A minibinder against a putative NDP-hexose 3-ketoreductase

The starting design is a 64-residue minibinder with three helices, set against a putative NDP-hexose 3-ketoreductase. All structures and binding outcomes here come from computer prediction, and none has been measured experimentally.

Target sequence: MSTPVRIGVLGCADIAVRRMLPAFTASPDVEVAAVASRDLSRAEEVAGRFGCRAVQGYAELLDADDVQAVYVPLPAALHAPWVEAALNAGKHVLAEKPLTTDPESTERLLDLAAKQGVALMENVMFVHHPRHEAVRRLVAEGRIGELRSFHAAFTIPPLPDGDIRYDPELGGGALADVGLYPLRAALHFLGPALEIVGARLTRGAGRRVETSGAALLGTPGGVTAHITFGMEHAYLSRYELWGSEGRITVDRAFTPPADFVPVIGLHGRTTEELRLEPADQVAATVAAFVAAVRAGSAPAGDTLRQALLLDDVRRRSA

Starting design: PESFDDMSNEEIQEMFQALAQAMSSDDDDSDSSDEIEELVEEYSETFSKSAVEEAIDIFEQLFI

Computed backbone of the complex, before any changes:
Amino acid sequence: MSTPVRIGVLGCADIAVRRMLPAFTASPDVEVAAVASRDLSRAEEVAGRFGCRAVQGYAELLDADDVQAVYVPLPAALHAPWVEAALNAGKHVLAEKPLTTDPESTERLLDLAAKQGVALMENVMFVHHPRHEAVRRLVAEGRIGELRSFHAAFTIPPLPDGDIRYDPELGGGALADVGLYPLRAALHFLGPALEIVGARLTRGAGRRVETSGAALLGTPGGVTAHITFGMEHAYLSRYELWGSEGRITVDRAFTPPADFVPVIGLHGRTTEELRLEPADQVAATVAAFVAAVRAGSAPAGDTLRQALLLDDVRRRSA
Amino acid sequence: PESFDDMSNEEIQEMFQALAQAMSSDDDDSDSSDEIEELVEEYSETFSKSAVEEAIDIFEQLFI
């Protein structure tokens, strides 16, 4: 039996405490060794809940010999220095999305991880949900003929005026926060040769960041992708694949809860609803990270391509 | 509403605005537990606990 991966948590943010620590604790392949905070009493409170060591300070966690891997739930602006420090300390890293704020930093960190022989994985959970592989299989089996286009939307209603997510100095903006998901889905289904054809970002009245956007993307073979994202819209989380002989539809695509029964709409000669077993994409993400730690590497191509495509959307919309 | 799928767009907006207020810190060590527990208690009179928990899960995946 394989020895559990010993994980340190580099920050006691809400996502760490409410989502990732429970998922780590539930995994038979993970042992939480320590949680770190700049505030010792915060670290002690969290450590007490999860039965691990409390550490004051992030550098102190990275010095620990009993920590093989770290989870980094920090704001994106802090990722580059702390992920770099973790990689230089020989630790495997699971970092919250986006990995960094720019493609140059993203590439540098991925290259450093490869040089150090450790895994660096960006936490984009939905890609680990088995329904998306089921969709790929249906396409490969010819259930919609030849793939022609991909369509995705992730949109949410407005947040309160003055919310920190509207602050550009804090990394706010709909593209990275919301648009990442339909973009990553397009990349996932259409592959690494996907390029931006055109894009538009819009700032809602009085906003300092983009609150709405859309992009047209394409492959060399002529398959297109059409994405819409925003935080001034009615709620929507979905994608579709349109082929020469039918289409596939997926609702609640990006953030389904573990008890959701996945449905794939298949619209060919007949219309069918394919029901799958519920799946916990957080648990699936933890399992993927454990596999990456044991391999000493993680697949890096989608993370870098995502960063390049996000940057290209910004450049074309400027 | 019994599930997130049954919520109107106005109800989803109300929930996300309440979550944004509860999780309004830019601190990498913020603790919103008390505010989130109060929100769950308040909104479980109108929405199921399941719908509230799903809204929290969505918000956390979008914003850190």

The binder's first helix lies along target residues 156 to 160 and Tyr235. An acidic binder loop then passes the target's Arg38 and Arg42. The third helix pairs with target Arg18, Arg19 and Arg252, and leads into a hydrophobic tail that settles among target Phe154, Ile156 and Tyr181. Each design is made from, and compared with, the best so far, called the reference; initially this is the starting design.

The first design, p.Met23Ala + p.Ile58Pro + p.Phe59Tyr, is predicted to bind far worse. In the reference, binder Ile58 rests on target Tyr235, while Phe59 and the backbone of Met23 meet target Arg165. The variant has no reliable placement, so its contacts cannot be read. Proline lacks a backbone NH and may disrupt the third helix, although any of the edits could contribute.

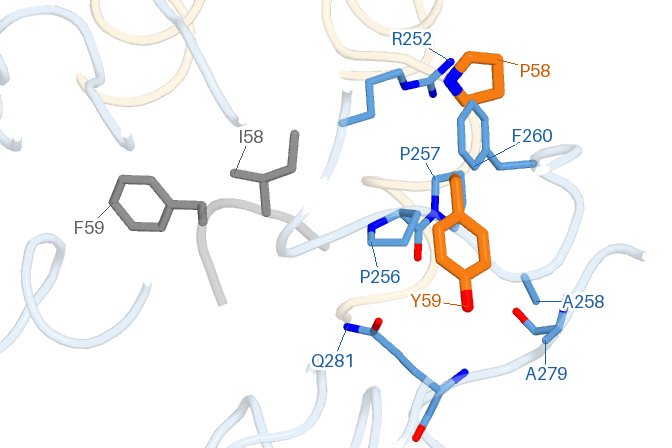
The p.Phe59Tyr and p.Ile58Pro edits laid onto the reference pose near target Arg252, Pro257 and Gln281, with old side chains gray, new ones orange and target residues blue. Dashes in these pictures mark polar contacts in a single prediction; a bond that most other predictions lack is treated as absent in the text.

The combination p.Ile58Val + p.Gln61Asp + p.Phe63Pro is predicted to be damaging. Binder Val58 keeps the contact with target Tyr235. Asp61 forms salt bridges with target Arg19 and Lys97 but gives up the glutamine's contacts with Met125 and Gln281. Pro63 reaches target Pro98, leaving Ile156 and Leu159, which the phenyl ring covered. The lost nonpolar packing may outweigh the new charge pairs.

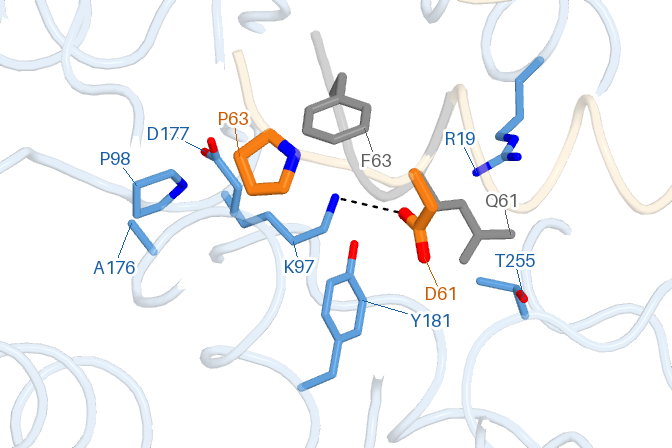
The p.Gln61Asp and p.Phe63Pro edits among target Arg19, Lys97, Pro98 and Asp177.

With p.Gln13Ile + p.Gln17Phe + p.Ala20His, predicted binding is much worse. Binder Ile13 adds packing on target Pro158, and His20 hydrogen-bonds to target Asp163. Phe17, however, cannot make the glutamine's hydrogen bond to the backbone of target Pro158, and binder Phe16 loses target Pro157 and Tyr235. The bulkier helix face appears to sit differently, at a cost the gains do not repay.

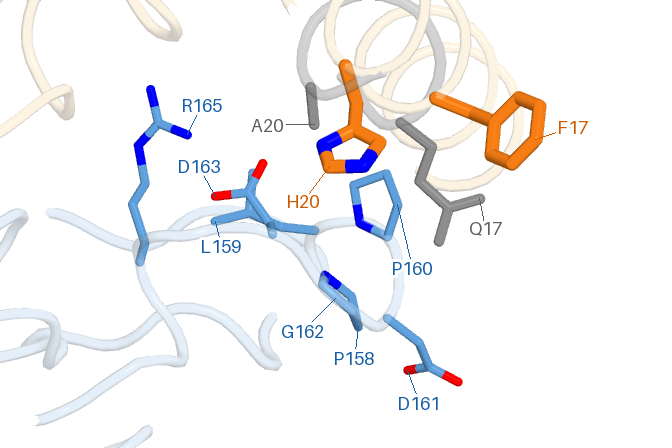
The p.Ala20His and p.Gln17Phe edits beside target Pro158, Pro160 and Asp163.

The design p.Gln17Ala + p.Leu62Arg + p.Ile64Leu is predicted to be severely damaging. Binder Ala17 retains only its contact with target Pro160. Arg62 pairs with target Asp177, but lies near the positive Arg165 and abandons the leucine's contacts with Phe154, Tyr181 and Lys97. Leu64 merely grazes the target, where isoleucine lay against its Ile15 and Glu96. A charge in a largely nonpolar pocket is one plausible cause among several.

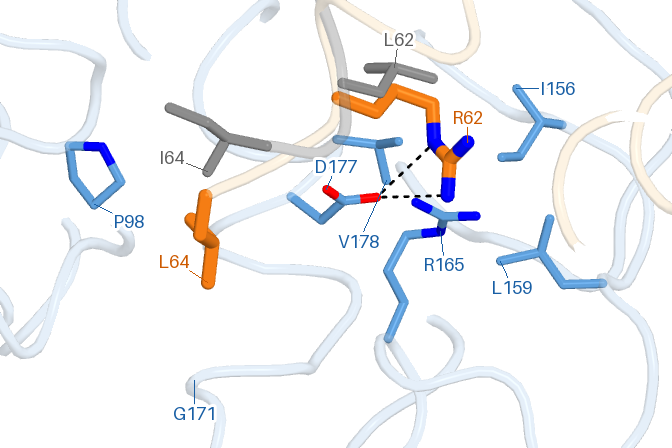
The p.Leu62Arg and p.Ile64Leu edits near target Ile156, Arg165, Asp177 and Val178.

A large loss of binding is predicted for p.Phe16Leu + p.Glu54Phe + p.Gln61Asp, which finds no dependable pose. The edits remove the binder's aromatic ring from target Ile156, Pro157 and Tyr235, its carboxylate from target Arg252, and its glutamine from target Met125 and Gln281. Their separate effects cannot be distinguished.

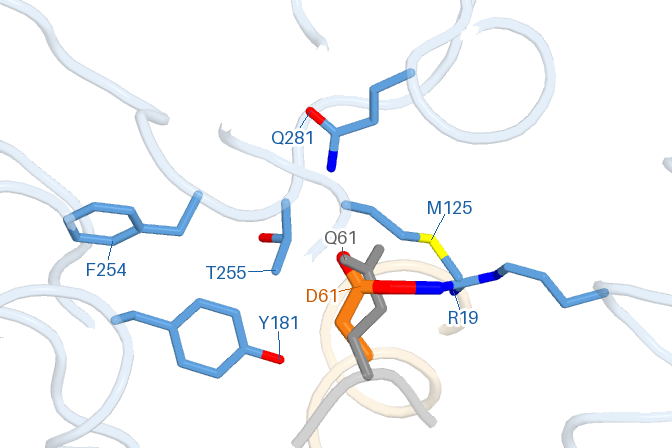
The p.Gln61Asp edit with target Arg19, Met125, Tyr181 and Gln281.

The single edit p.Glu54Leu is predicted to be highly damaging. Binder Glu54 forms a salt bridge with target Arg252 and leans on Pro257; with leucine there, the complex is no longer placed with confidence. Leucine can pack but cannot balance a charge, so the ion pair is probably important. Its loss could also account for the preceding result with phenylalanine.

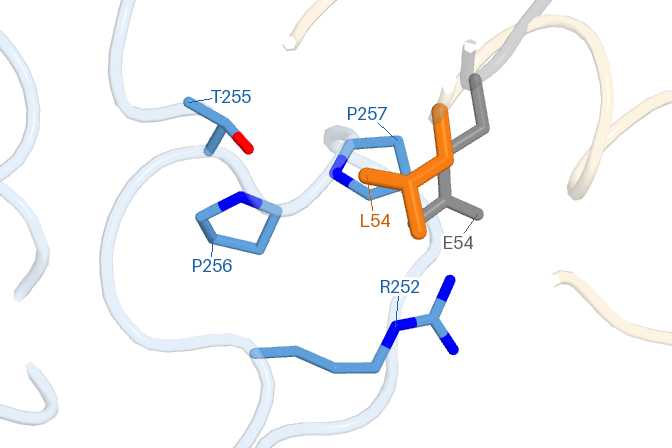
The p.Glu54Leu edit beside target Arg252 and Pro257.

The edit p.Ser32His is predicted to be tolerated, with essentially no change. Like serine, binder His32 hydrogen-bonds to target Asp14 through both backbone and side chain, and it adds packing there. Elsewhere, hydrogen bonds to target Arg42 and Gln281 disappear, perhaps offsetting the gain. The reference stays as it is.

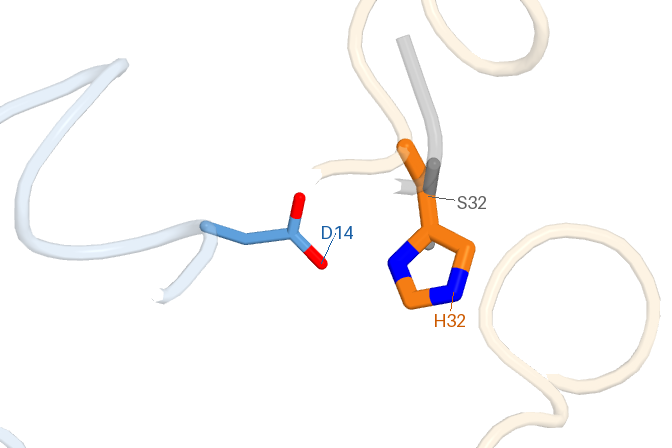
The p.Ser32His edit next to target Asp14.

The edit p.Asp5Glu is predicted to be advantageous, and this design becomes the reference. Either acid packs against target Arg252 and forms a salt bridge with it. Elsewhere, binder Phe63 gains target Met231, while binder Gln61 loses target Arg19 and Gln281. The extra methylene may let the ion pair form with less strain, but the contacts alone do not explain the improvement.

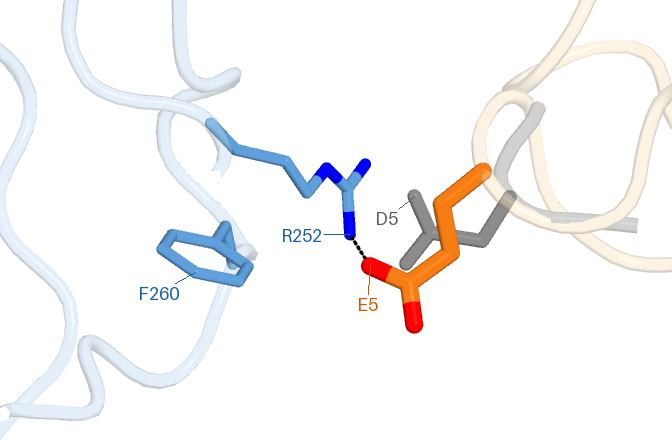
The p.Asp5Glu edit near target Arg252 and Phe260.

The design p.Glu5Pro + p.Glu60Lys + p.Leu62Glu is predicted to bind far worse, and its position on the target is unresolved. Binder Pro5 cannot pair with target Arg252. Lys60 puts a positive charge where glutamate bridged target Arg18 and Arg19, and Glu62 brings an acid to the pocket at target Phe154, close to Asp177. Each is a conceivable mismatch.

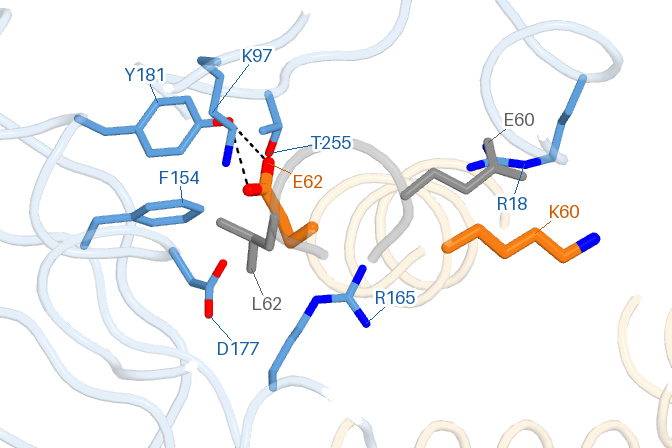
The p.Leu62Glu and p.Glu60Lys edits among target Arg18, Lys97, Phe154 and Asp177.

The design p.Asp31Asn + p.Glu60Ile + p.Leu62Ile is predicted to bind better, and replaces the reference. Binder Asp31 paired with target Arg42 but lay near the acidic Asp14 and Glu45; neutral Asn31 instead hydrogen-bonds to the backbone of target Cys12 and packs on Asp14 and Val17. Ile60 trades salt bridges with target Arg18 and Arg19 for packing on Ile15 and Arg19. Ile62 keeps target Phe154, Ile156 and the backbone bond to Lys97, exchanging Val178 and Tyr181 for Asp177. Relieved repulsion and new nonpolar contact may both help, though no edit can be credited alone. Position 60 evidently need not be acidic.

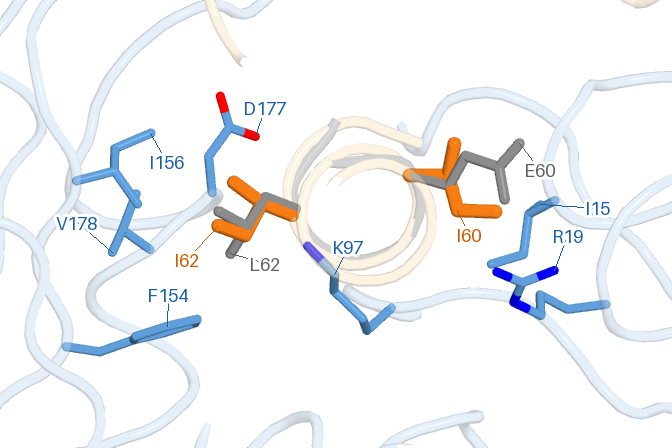
The p.Leu62Ile and p.Glu60Ile edits among target Ile15, Arg19, Phe154 and Ile156.

For p.Phe16Trp + p.Met23Arg + p.Phe59His, the prediction is much worse binding. Binder Trp16 reaches target Leu159 and Pro160 but leaves Tyr235, as do binder Asn9 and Ile12. Arg23 gains a salt bridge with target Asp14 while approaching the like-charged Arg165. His59 replaces packing on target Arg165 with hydrogen bonds to it and to Asp163. Separation of the first helix from target Tyr235 may be the main cost.

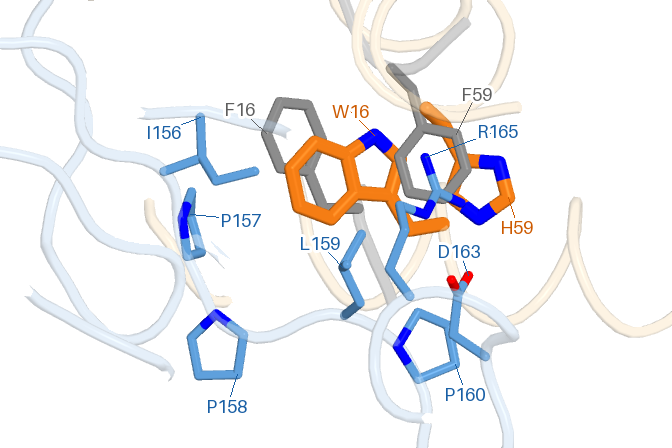
The p.Phe16Trp and p.Phe59His edits near target Ile156, Pro157, Asp163 and Arg165.

Predicted binding is about the same after p.Ser24Asn, and the edit is not kept. Serine and asparagine both only brush target Ile164. Binder Asp26 picks up packing on target Leu170, with no evident benefit.

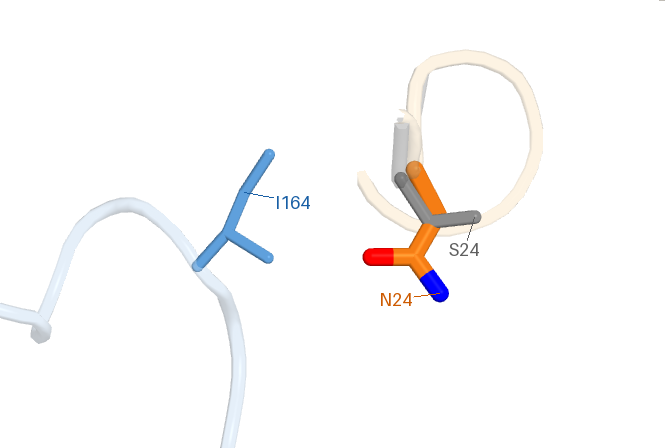
The p.Ser24Asn edit near target Ile164.

The edit p.Asp26Pro is predicted to be neutral, leaving the reference in place. Both side chains make only glancing contact with target Ile164 and Leu170. This binder loop apparently accepts proline's backbone constraint and does not need the charge.

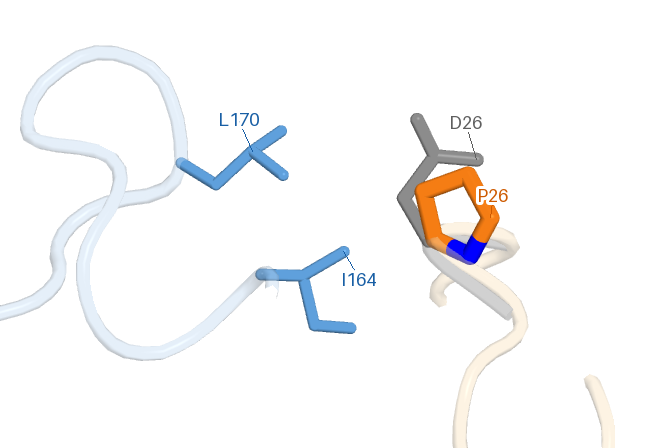
The p.Asp26Pro edit beside target Ile164 and Leu170.

With p.Glu41Asp, predicted binding is effectively unchanged, so the reference stands. Neither acid has a persistent target contact from this position in the binder's second helix, which probably explains why chain length matters little.

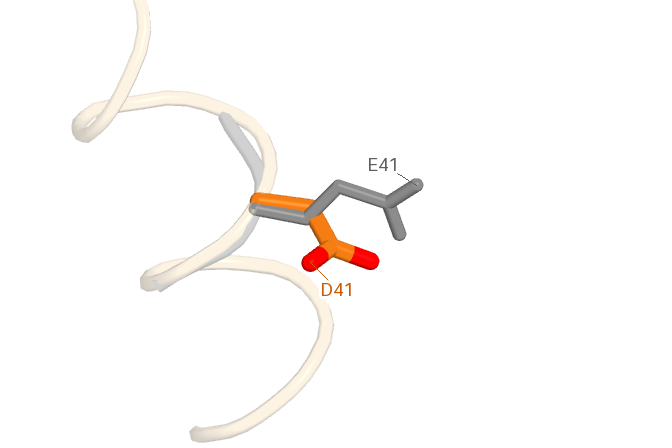
The p.Glu41Asp edit, with no target residue close enough to draw.

The edit p.Ser25Asp is predicted to be tolerated without gain, and is not carried forward. Binder Ser25 skims target Ile164, whereas aspartate has no lasting partner. Nearby, binder Asp29 gains target Gly11 and a salt bridge with Arg42 but loses its hydrogen bond to the Cys12 backbone, seemingly an even exchange.

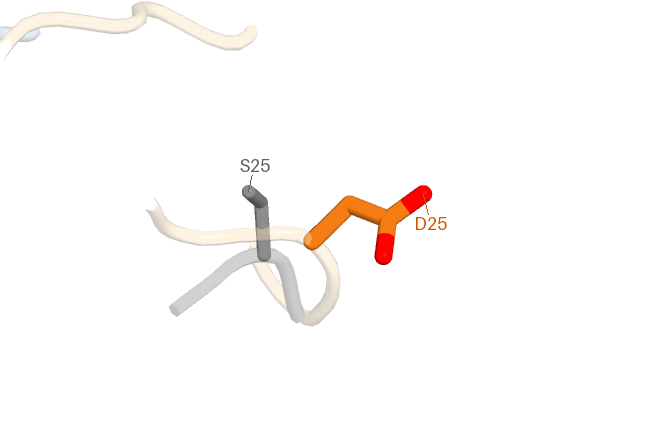
The p.Ser25Asp edit, with no target residue within drawing range.

The best design overall carries p.Asp5Glu + p.Asp31Asn + p.Glu60Ile + p.Leu62Ile. It is predicted to bind far better than the starting design, with a confidently modelled interface.

Final design: PESFEDMSNEEIQEMFQALAQAMSSDDDDSNSSDEIEELVEEYSETFSKSAVEEAIDIFIQIFI

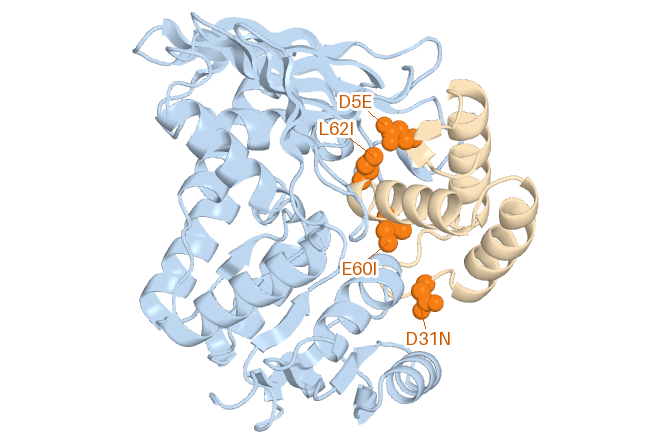
The whole final complex, with the target pale blue, the binder pale orange and side chains that differ from the start as orange spheres.

The predictions favor a binder that meets target Arg252 with acids. Glutamate at binder position 54 and glutamate over aspartate at position 5 have the most direct support, since each was tested singly. The binder's Asp27 to Asp29, facing target Arg38, and Asp57, facing Arg19, add charge pairs that were never varied.

Combined edits suggest the rest. The predictions favor Phe16 against target Pro157 and Tyr235, Gln17 bonding to the target backbone, and a largely nonpolar binder end: Ile58, Phe59, Ile60, Ile62, Phe63 and Ile64, with Gln61 as its polar member. Neutral Asn31 appears to suit the neighborhood of target Asp14. Binder positions 24 to 26, 32 and 41 accept the substitutions tried but gain nothing from them.

The predictions argue against a hydrophobic residue at binder position 54 and, more tentatively, against charge at 61 or 62, proline at 58 or 63, and extra bulk on the contact face of the first helix. New salt bridges repeatedly fail to rescue designs that give up established packing.